Client: The target is CRISPR system Cms protein Csm2, from Negativicutes.

Target sequence: MENIVDKAELAIKSIGKPDKNNPNKLYIKLKTNQIRKILTAVNILKNKVDIYKIAKSKEKKLDEELQLDEELQMEIEFLRVNMSYQAGRDNLVREFIEKADLLNMVKDINGDIKAFEKFCKYVEALVAFHKFYGGQDK

Starting minibinder: SSEEREELRKRVIRMLERFIELLKLDPDDEDFKQLAKYVKELLEFVKKDRLSFIALVEAEKEIEEDEEKAEKKMKKKQ

The predicted pose of the binder on its target:
Amino acid sequence: MENIVDKAELAIKSIGKPDKNNPNKLYIKLKTNQIRKILTAVNILKNKVDIYKIAKSKEKKLDEELQLDEELQMEIEFLRVNMSYQAGRDNLVREFIEKADLLNMVKDINGDIKAFEKFCKYVEALVAFHKFYGGQDK
Amino acid sequence: SSEEREELRKRVIRMLERFIELLKLDPDDEDFKQLAKYVKELLEFVKKDRLSFIALVEAEKEIEEDEEKAEKKMKKKQ
């Protein structure tokens, strides 16, 4: 988990440029609404996965290697497809997705609930660091 | 509301197909080539009938915006 947080910080810093007037500060062109749109989609899926885990715990099979069902895996694949489309629409979003390695991380989830939850925390960290390092609505 | 969703889905499919053809009008534009690749992937996903009504409404909005941007870019090249 801490490795994923450090990765998120580095990714956000990598899309920033030194401020012309203060080289110790970063200027990040990527807008808050662009990154929060991704977080919103992720959180909707996280809620569905949480419900799925509760339903499976009632079957007393949670300790076995629980996998996401086909419907949830398809919804995660749609997240990847939508991020690819957003990268095609906007060069700032493309740089962010590439530097944060988002498409590969989603691909590597491969139905693994723990990998999905790790990805969710990573996206939360990306949003937090974007705000911390001065991402603006403008 | 099931009928409304299906009509919207069919409309989004037609919009995506039209958008792909628009992007082909400038085959040497590397941005258009790349965008067409992503639009084709989205089209295949919409055809699988997995999107909610709200997701389809959002897609319709974004596709309209992107078509306008592409048309403006092509007019500037004339």

Consultant: All structures and outcomes here are computed predictions, with no experimental check.

Client: How do the binder edits R50->L, L51->F and E62->R fare?

Consultant: This variant scores below the starting design, which remains the baseline. Neither has a reliable placement on the target, so contacts cannot explain why.

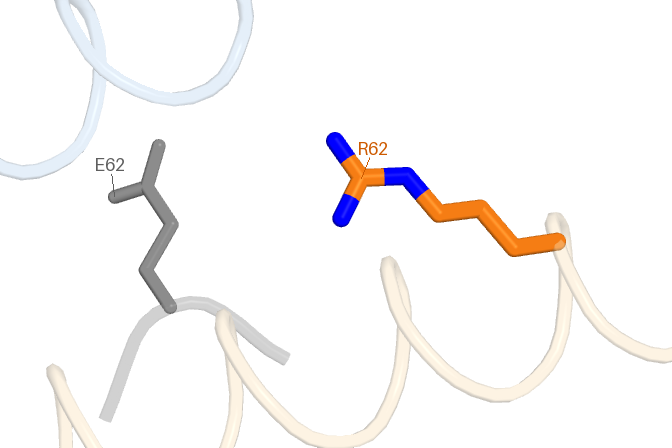
E62->R, with the old binder overlaid on the new pose, the old side chain gray and the new orange; target residues, otherwise blue, are too distant to appear. The close-ups each come from a single predicted structure, whose polar contacts are dashed; the text counts only contacts that most of the models share.

Client: What about L35->I with D66->Y?

Consultant: The pair is predicted to bind worse. It reshapes a hydrophobic side chain in helix 2 and removes an acid from helix 3, and the pose stays uncertain.

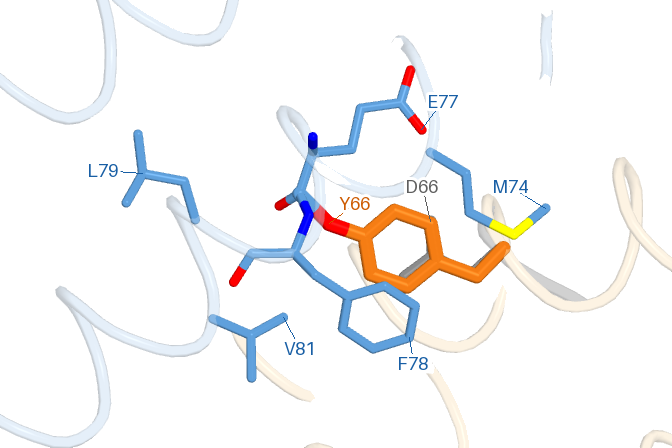
D66->Y near target M74, F78 and V81, with the old binder overlaid on the new pose.

Client: And Y38->H, L42->M and E62->K?

Consultant: The calculation disfavors them. Both variants with a positive charge at binder position 62 lose ground, but each carries other edits.

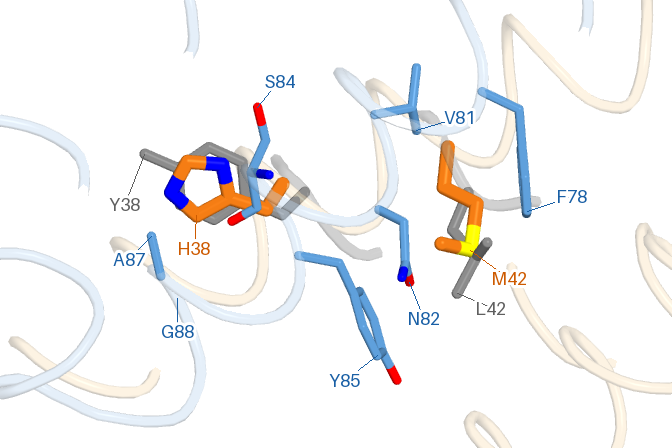
Y38->H and L42->M near target V81, S84 and Y85.

Client: What do V39->T, E41->F and F45->D do in helix 2?

Consultant: They score below the baseline. Two hydrophobic side chains turn polar and an acid turns aromatic, with no trustworthy interface to interpret.

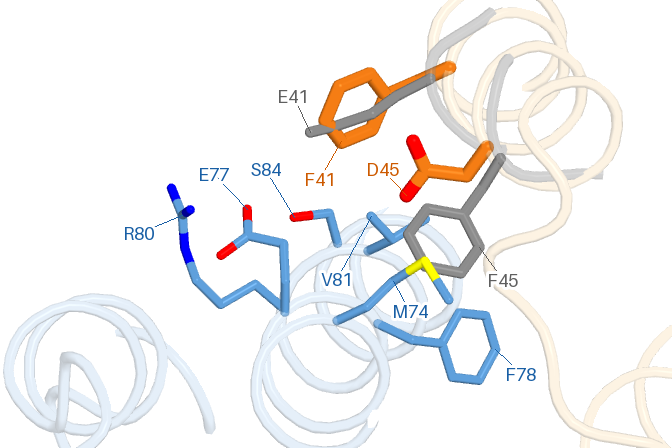
F45->D and E41->F near target F78, R80 and V81.

Client: How about R50->K with D66->N?

Consultant: Predicted binding is worse. The loop keeps its positive charge and helix 3 loses a negative one, but the placement is unresolved.

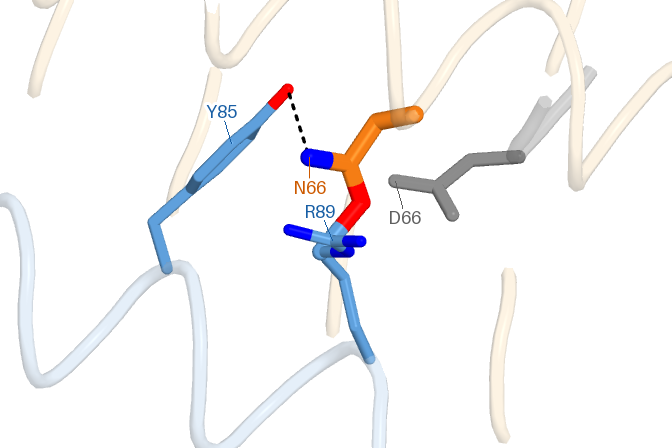
D66->N near target Y85 and R89.

Client: And F19->W, L42->I and R50->L?

Consultant: This variant is disfavored by the calculation. It enlarges a ring in helix 1, changes branching in helix 2 and removes a loop charge, without dependable contacts to suggest a cause.

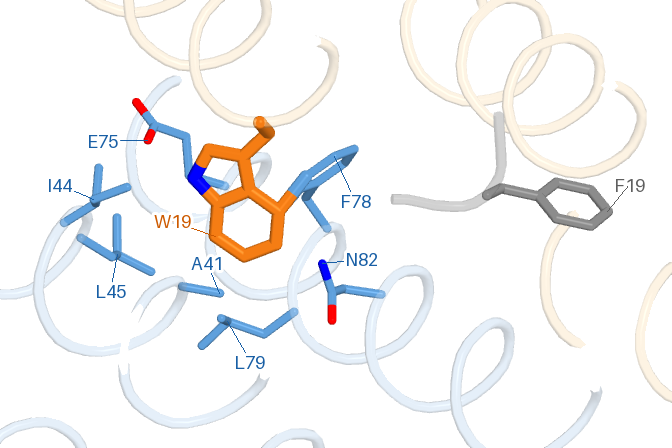
F19->W near target I44, L45 and F78, with the old binder overlaid on the new pose.

Client: What happens with Q34->I and E62->D?

Consultant: The variant is predicted to bind better and becomes the baseline. A credible pose emerges, with binder I34 in helix 2 against target R94, and binder D62 in helix 3 against target R89. Isoleucine may suit the hydrocarbon stretch of an arginine, while aspartate holds the same charge on a shorter arm. Neither edit can be credited alone.

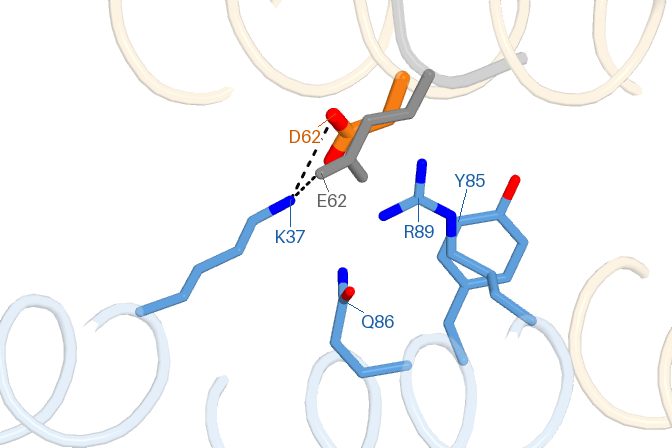
E62->D near target K37, Q86 and R89.

Client: From there, what about R50->E and I63->E?

Consultant: They score far below the baseline, and the pose becomes unreliable. Beforehand, R50 in the binder's loop forms a salt bridge with target E70 and touches target M74, while binder I63 rests on target Y85. The new acids could repel E70 and put charge against an aromatic surface.

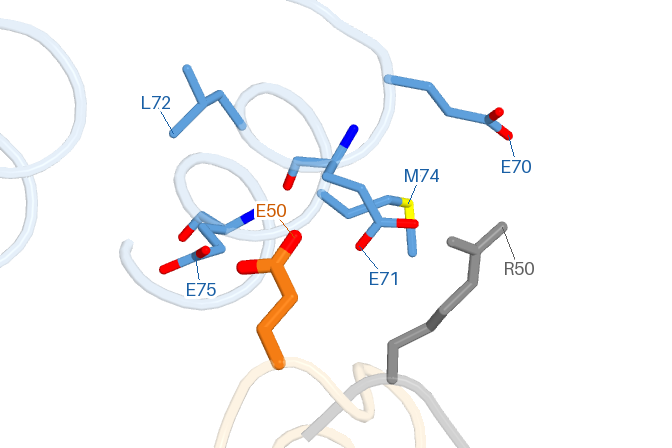
R50->E near target E70 and M74, with the variant overlaid on the earlier pose.

Client: And D62->L with D66->S?

Consultant: Predicted binding is far worse, with no clear placement. In the baseline both aspartates touch target R89, and binder D66 also makes a salt bridge to it and a hydrogen bond to target Y85. Removing both acids plausibly deprives that arginine of charge partners.

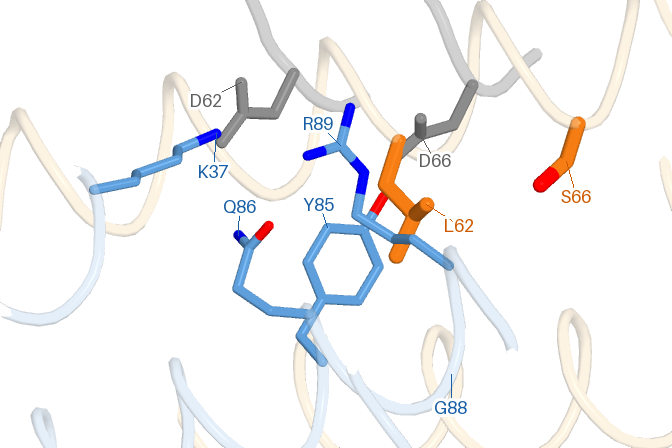
D62->L and D66->S near target K37, Y85 and R89, with the variant overlaid on the earlier pose.

Client: How do L35->F, Y38->A and S52->N fare?

Consultant: The calculation strongly disfavors them, and the pose is again uncertain. In the baseline, binder L35 covers target Y85, G88 and R89, binder Y38 covers target S84, Y85 and G88, and S52 in the binder's loop has no consistent partner. Altered packing or loop shape could be responsible.

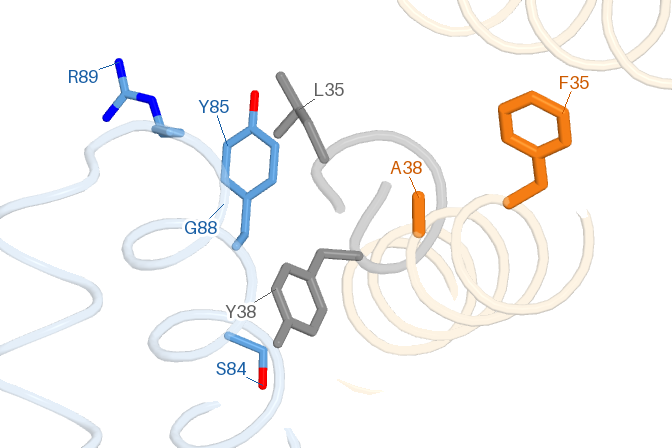
Y38->A and L35->F near target S84, Y85 and G88, with the variant overlaid on the earlier pose.

Client: What about Y38->A, V39->A and R50->K?

Consultant: This variant scores far above the baseline and replaces it. Both alanines still touch target Y85, although binder position 38 gives up target S84 and G88. Binder K50 keeps target M74 but lacks the salt bridge to target E70, and binder D62 gains a hydrogen bond to target Q86.

Smaller side chains may let helix 2 settle more comfortably. Yet Y38->A also appears in the preceding, disfavored variant, so the credit belongs to the combination.

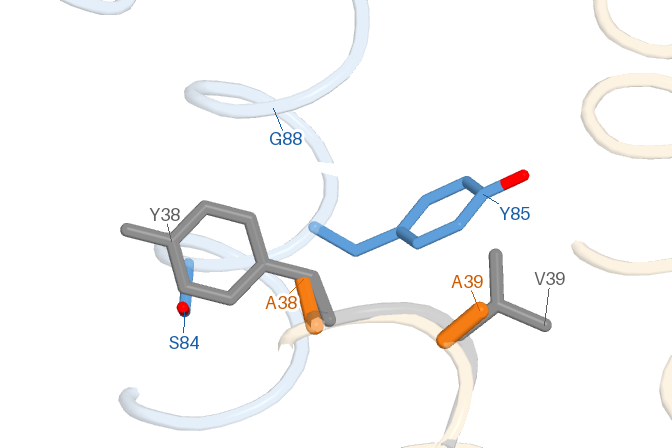
Y38->A and V39->A near target S84, Y85 and G88.

Client: And F19->L with L35->F?

Consultant: The calculation favors the pair, and both edits carry forward. Binder L19 still meets target Y85, and binder F35 covers target Y85, G88 and R89 as leucine does. Binder D31 gains a hydrogen bond to target N91, while binder A38 leaves target Y85.

A flat ring may fit well over the backbone exposed by a glycine. Since L35->F also occurs in a strongly disfavored variant, any benefit probably depends on its surroundings.

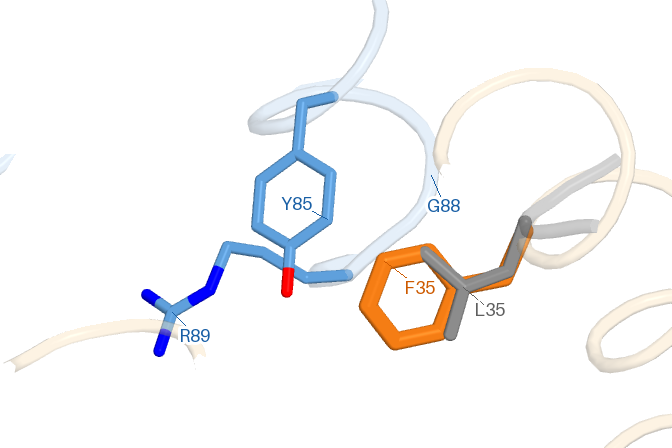
L35->F near target Y85, G88 and R89.

Client: What do F35->L and E41->T do?

Consultant: They are predicted to bind worse. Binder L35 keeps the ring's partners, and binder T41 still touches target V81 but loses glutamate's salt bridge to target R80. Target Y85 regains binder A38 and loses binder L19 and A39. The missing charge pair and the shifted packing are both plausible costs.

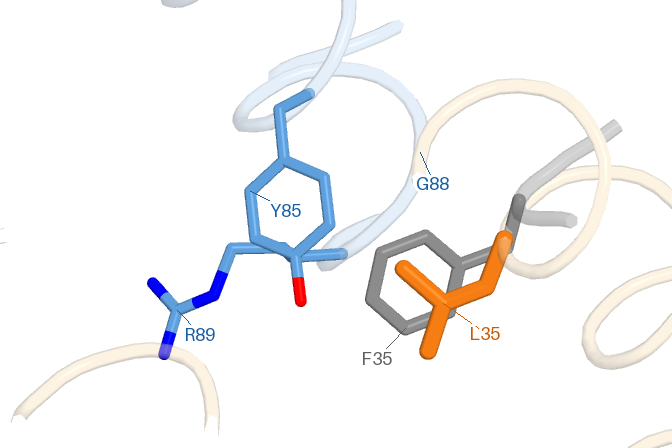
F35->L near target Y85, G88 and R89.

Client: How about I34->M, A39->V and F45->Y?

Consultant: That variant scores below the baseline. Binder M34 and V39 retain target R94 and Y85, respectively. Binder F45 lies against target M74, E77, F78 and V81, whereas tyrosine keeps only M74 and F78 and adds a hydrogen bond to the M74 backbone.

Binder A38 gains target S84, but binder L19 and A55 lose their packing, and binder D31 its bond to target N91. The new hydrogen bond apparently fails to offset these losses.

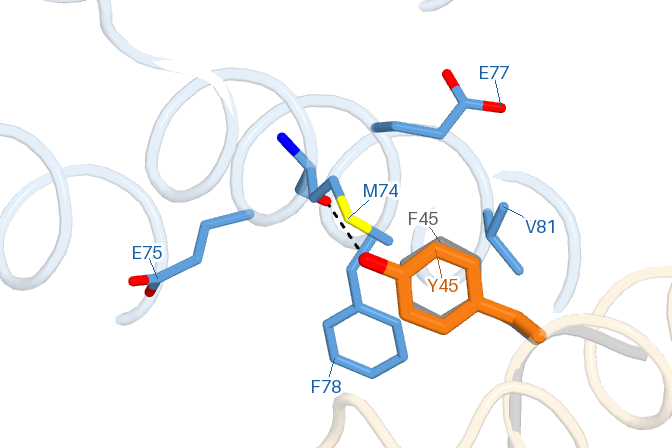
F45->Y near target M74, E77, F78 and V81.

Client: And L19->V with D62->L?

Consultant: The change is computed to be unfavorable. The shorter binder V19 only grazes target Y85. Binder D62 has salt bridges to target K37 and R89, a hydrogen bond to target Q86 and a backbone hydrogen bond with R89. Leucine trades these for packing against target N82, Y85 and Q86, probably a poor exchange at such a polar site.

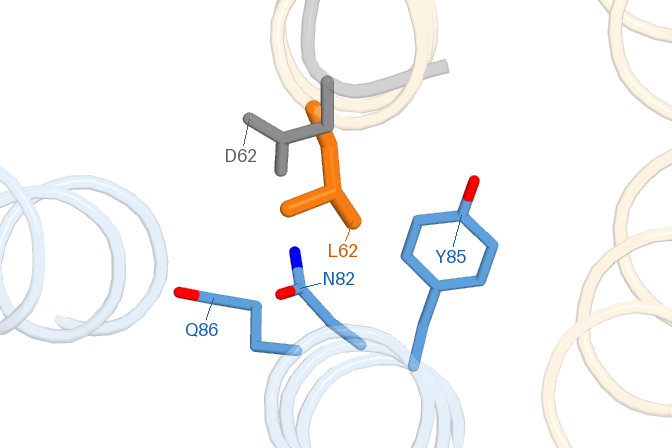
D62->L near target N82, Y85 and Q86, with the old binder overlaid on the new pose.

Client: What about D62->L, I63->L and D66->L?

Consultant: Predicted binding is far worse, and no dependable pose remains. Binder I63 hardly reaches target Y85 in the baseline, so losing the acids around target R89 is the likelier cause. Both variants that remove the two aspartates together fall sharply.

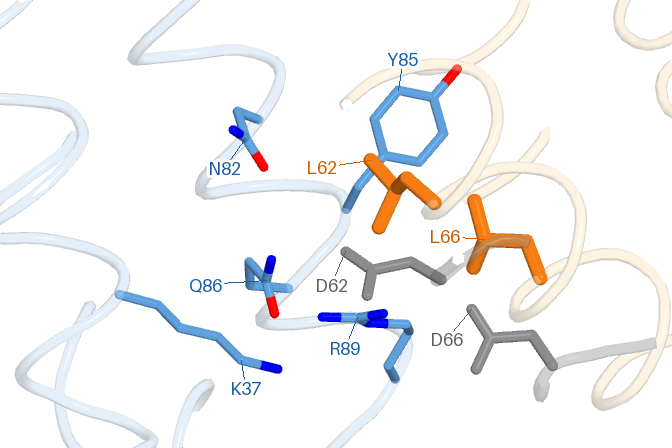
D62->L and D66->L near target K37, Y85 and R89.

Client: And F35->Y with A39->P?

Consultant: The pair scores far below the baseline. Binder Y35 keeps target G88 but moves from target Y85 and R89 to A87 and R94. It hydrogen-bonds to R94, which loses its salt bridge with binder D31. Binder P39 still touches target Y85, now joined by binder A38. Proline may distort helix 2, and the added hydroxyl may draw the ring out of place.

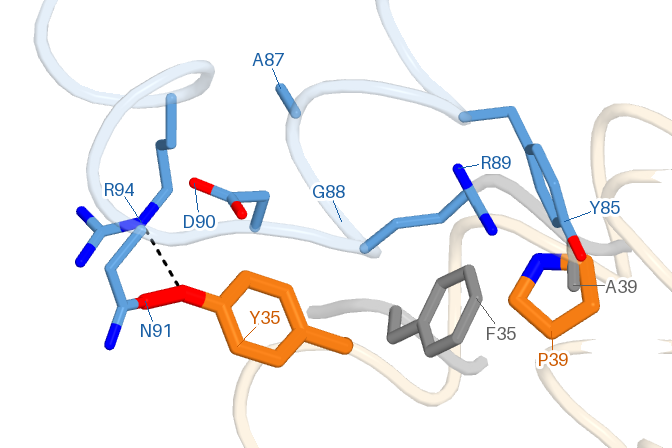
F35->Y and A39->P near target Y85, A87, G88 and R94.

Client: Which design comes out best overall?

Consultant: The one carrying F19->L, Q34->I, L35->F, Y38->A, V39->A, R50->K and E62->D. It is predicted to bind far better than the start, with a confidently modelled interface.

Final sequence: SSEEREELRKRVIRMLERLIELLKLDPDDEDFKIFAKAAKELLEFVKKDKLSFIALVEAEKDIEEDEEKAEKKMKKKQ

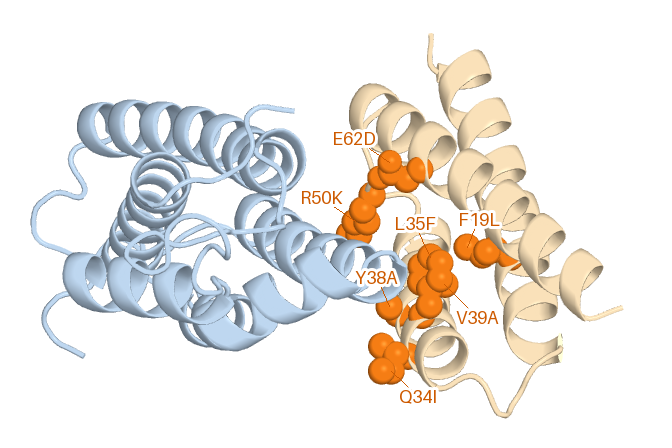
The final complex, with the target pale blue, the binder pale orange and side chains that differ from the start as orange spheres.

Client: What does this target want from a binder?

Consultant: The predictions favor a hydrophobic center flanked by acids. Binder L19, F35, A39 and L42 surround target Y85, with alanine also favored at binder position 38 in this combination. Binder F45, K50, L51 and A55 cover the patch around target M74 and F78, while binder I34 rests on target R94.

Among the acids, binder D31 pairs with target R94, and binder E41 with target R80. Binder D62, E65 and D66 gather around target R89, with D62 also reaching target K37.

The predictions argue against removing the acids at binder positions 41, 62 and 66, placing tyrosine at 35 or 45, or putting proline at 39. Every variant combines edits, so these preferences for single positions remain inferences.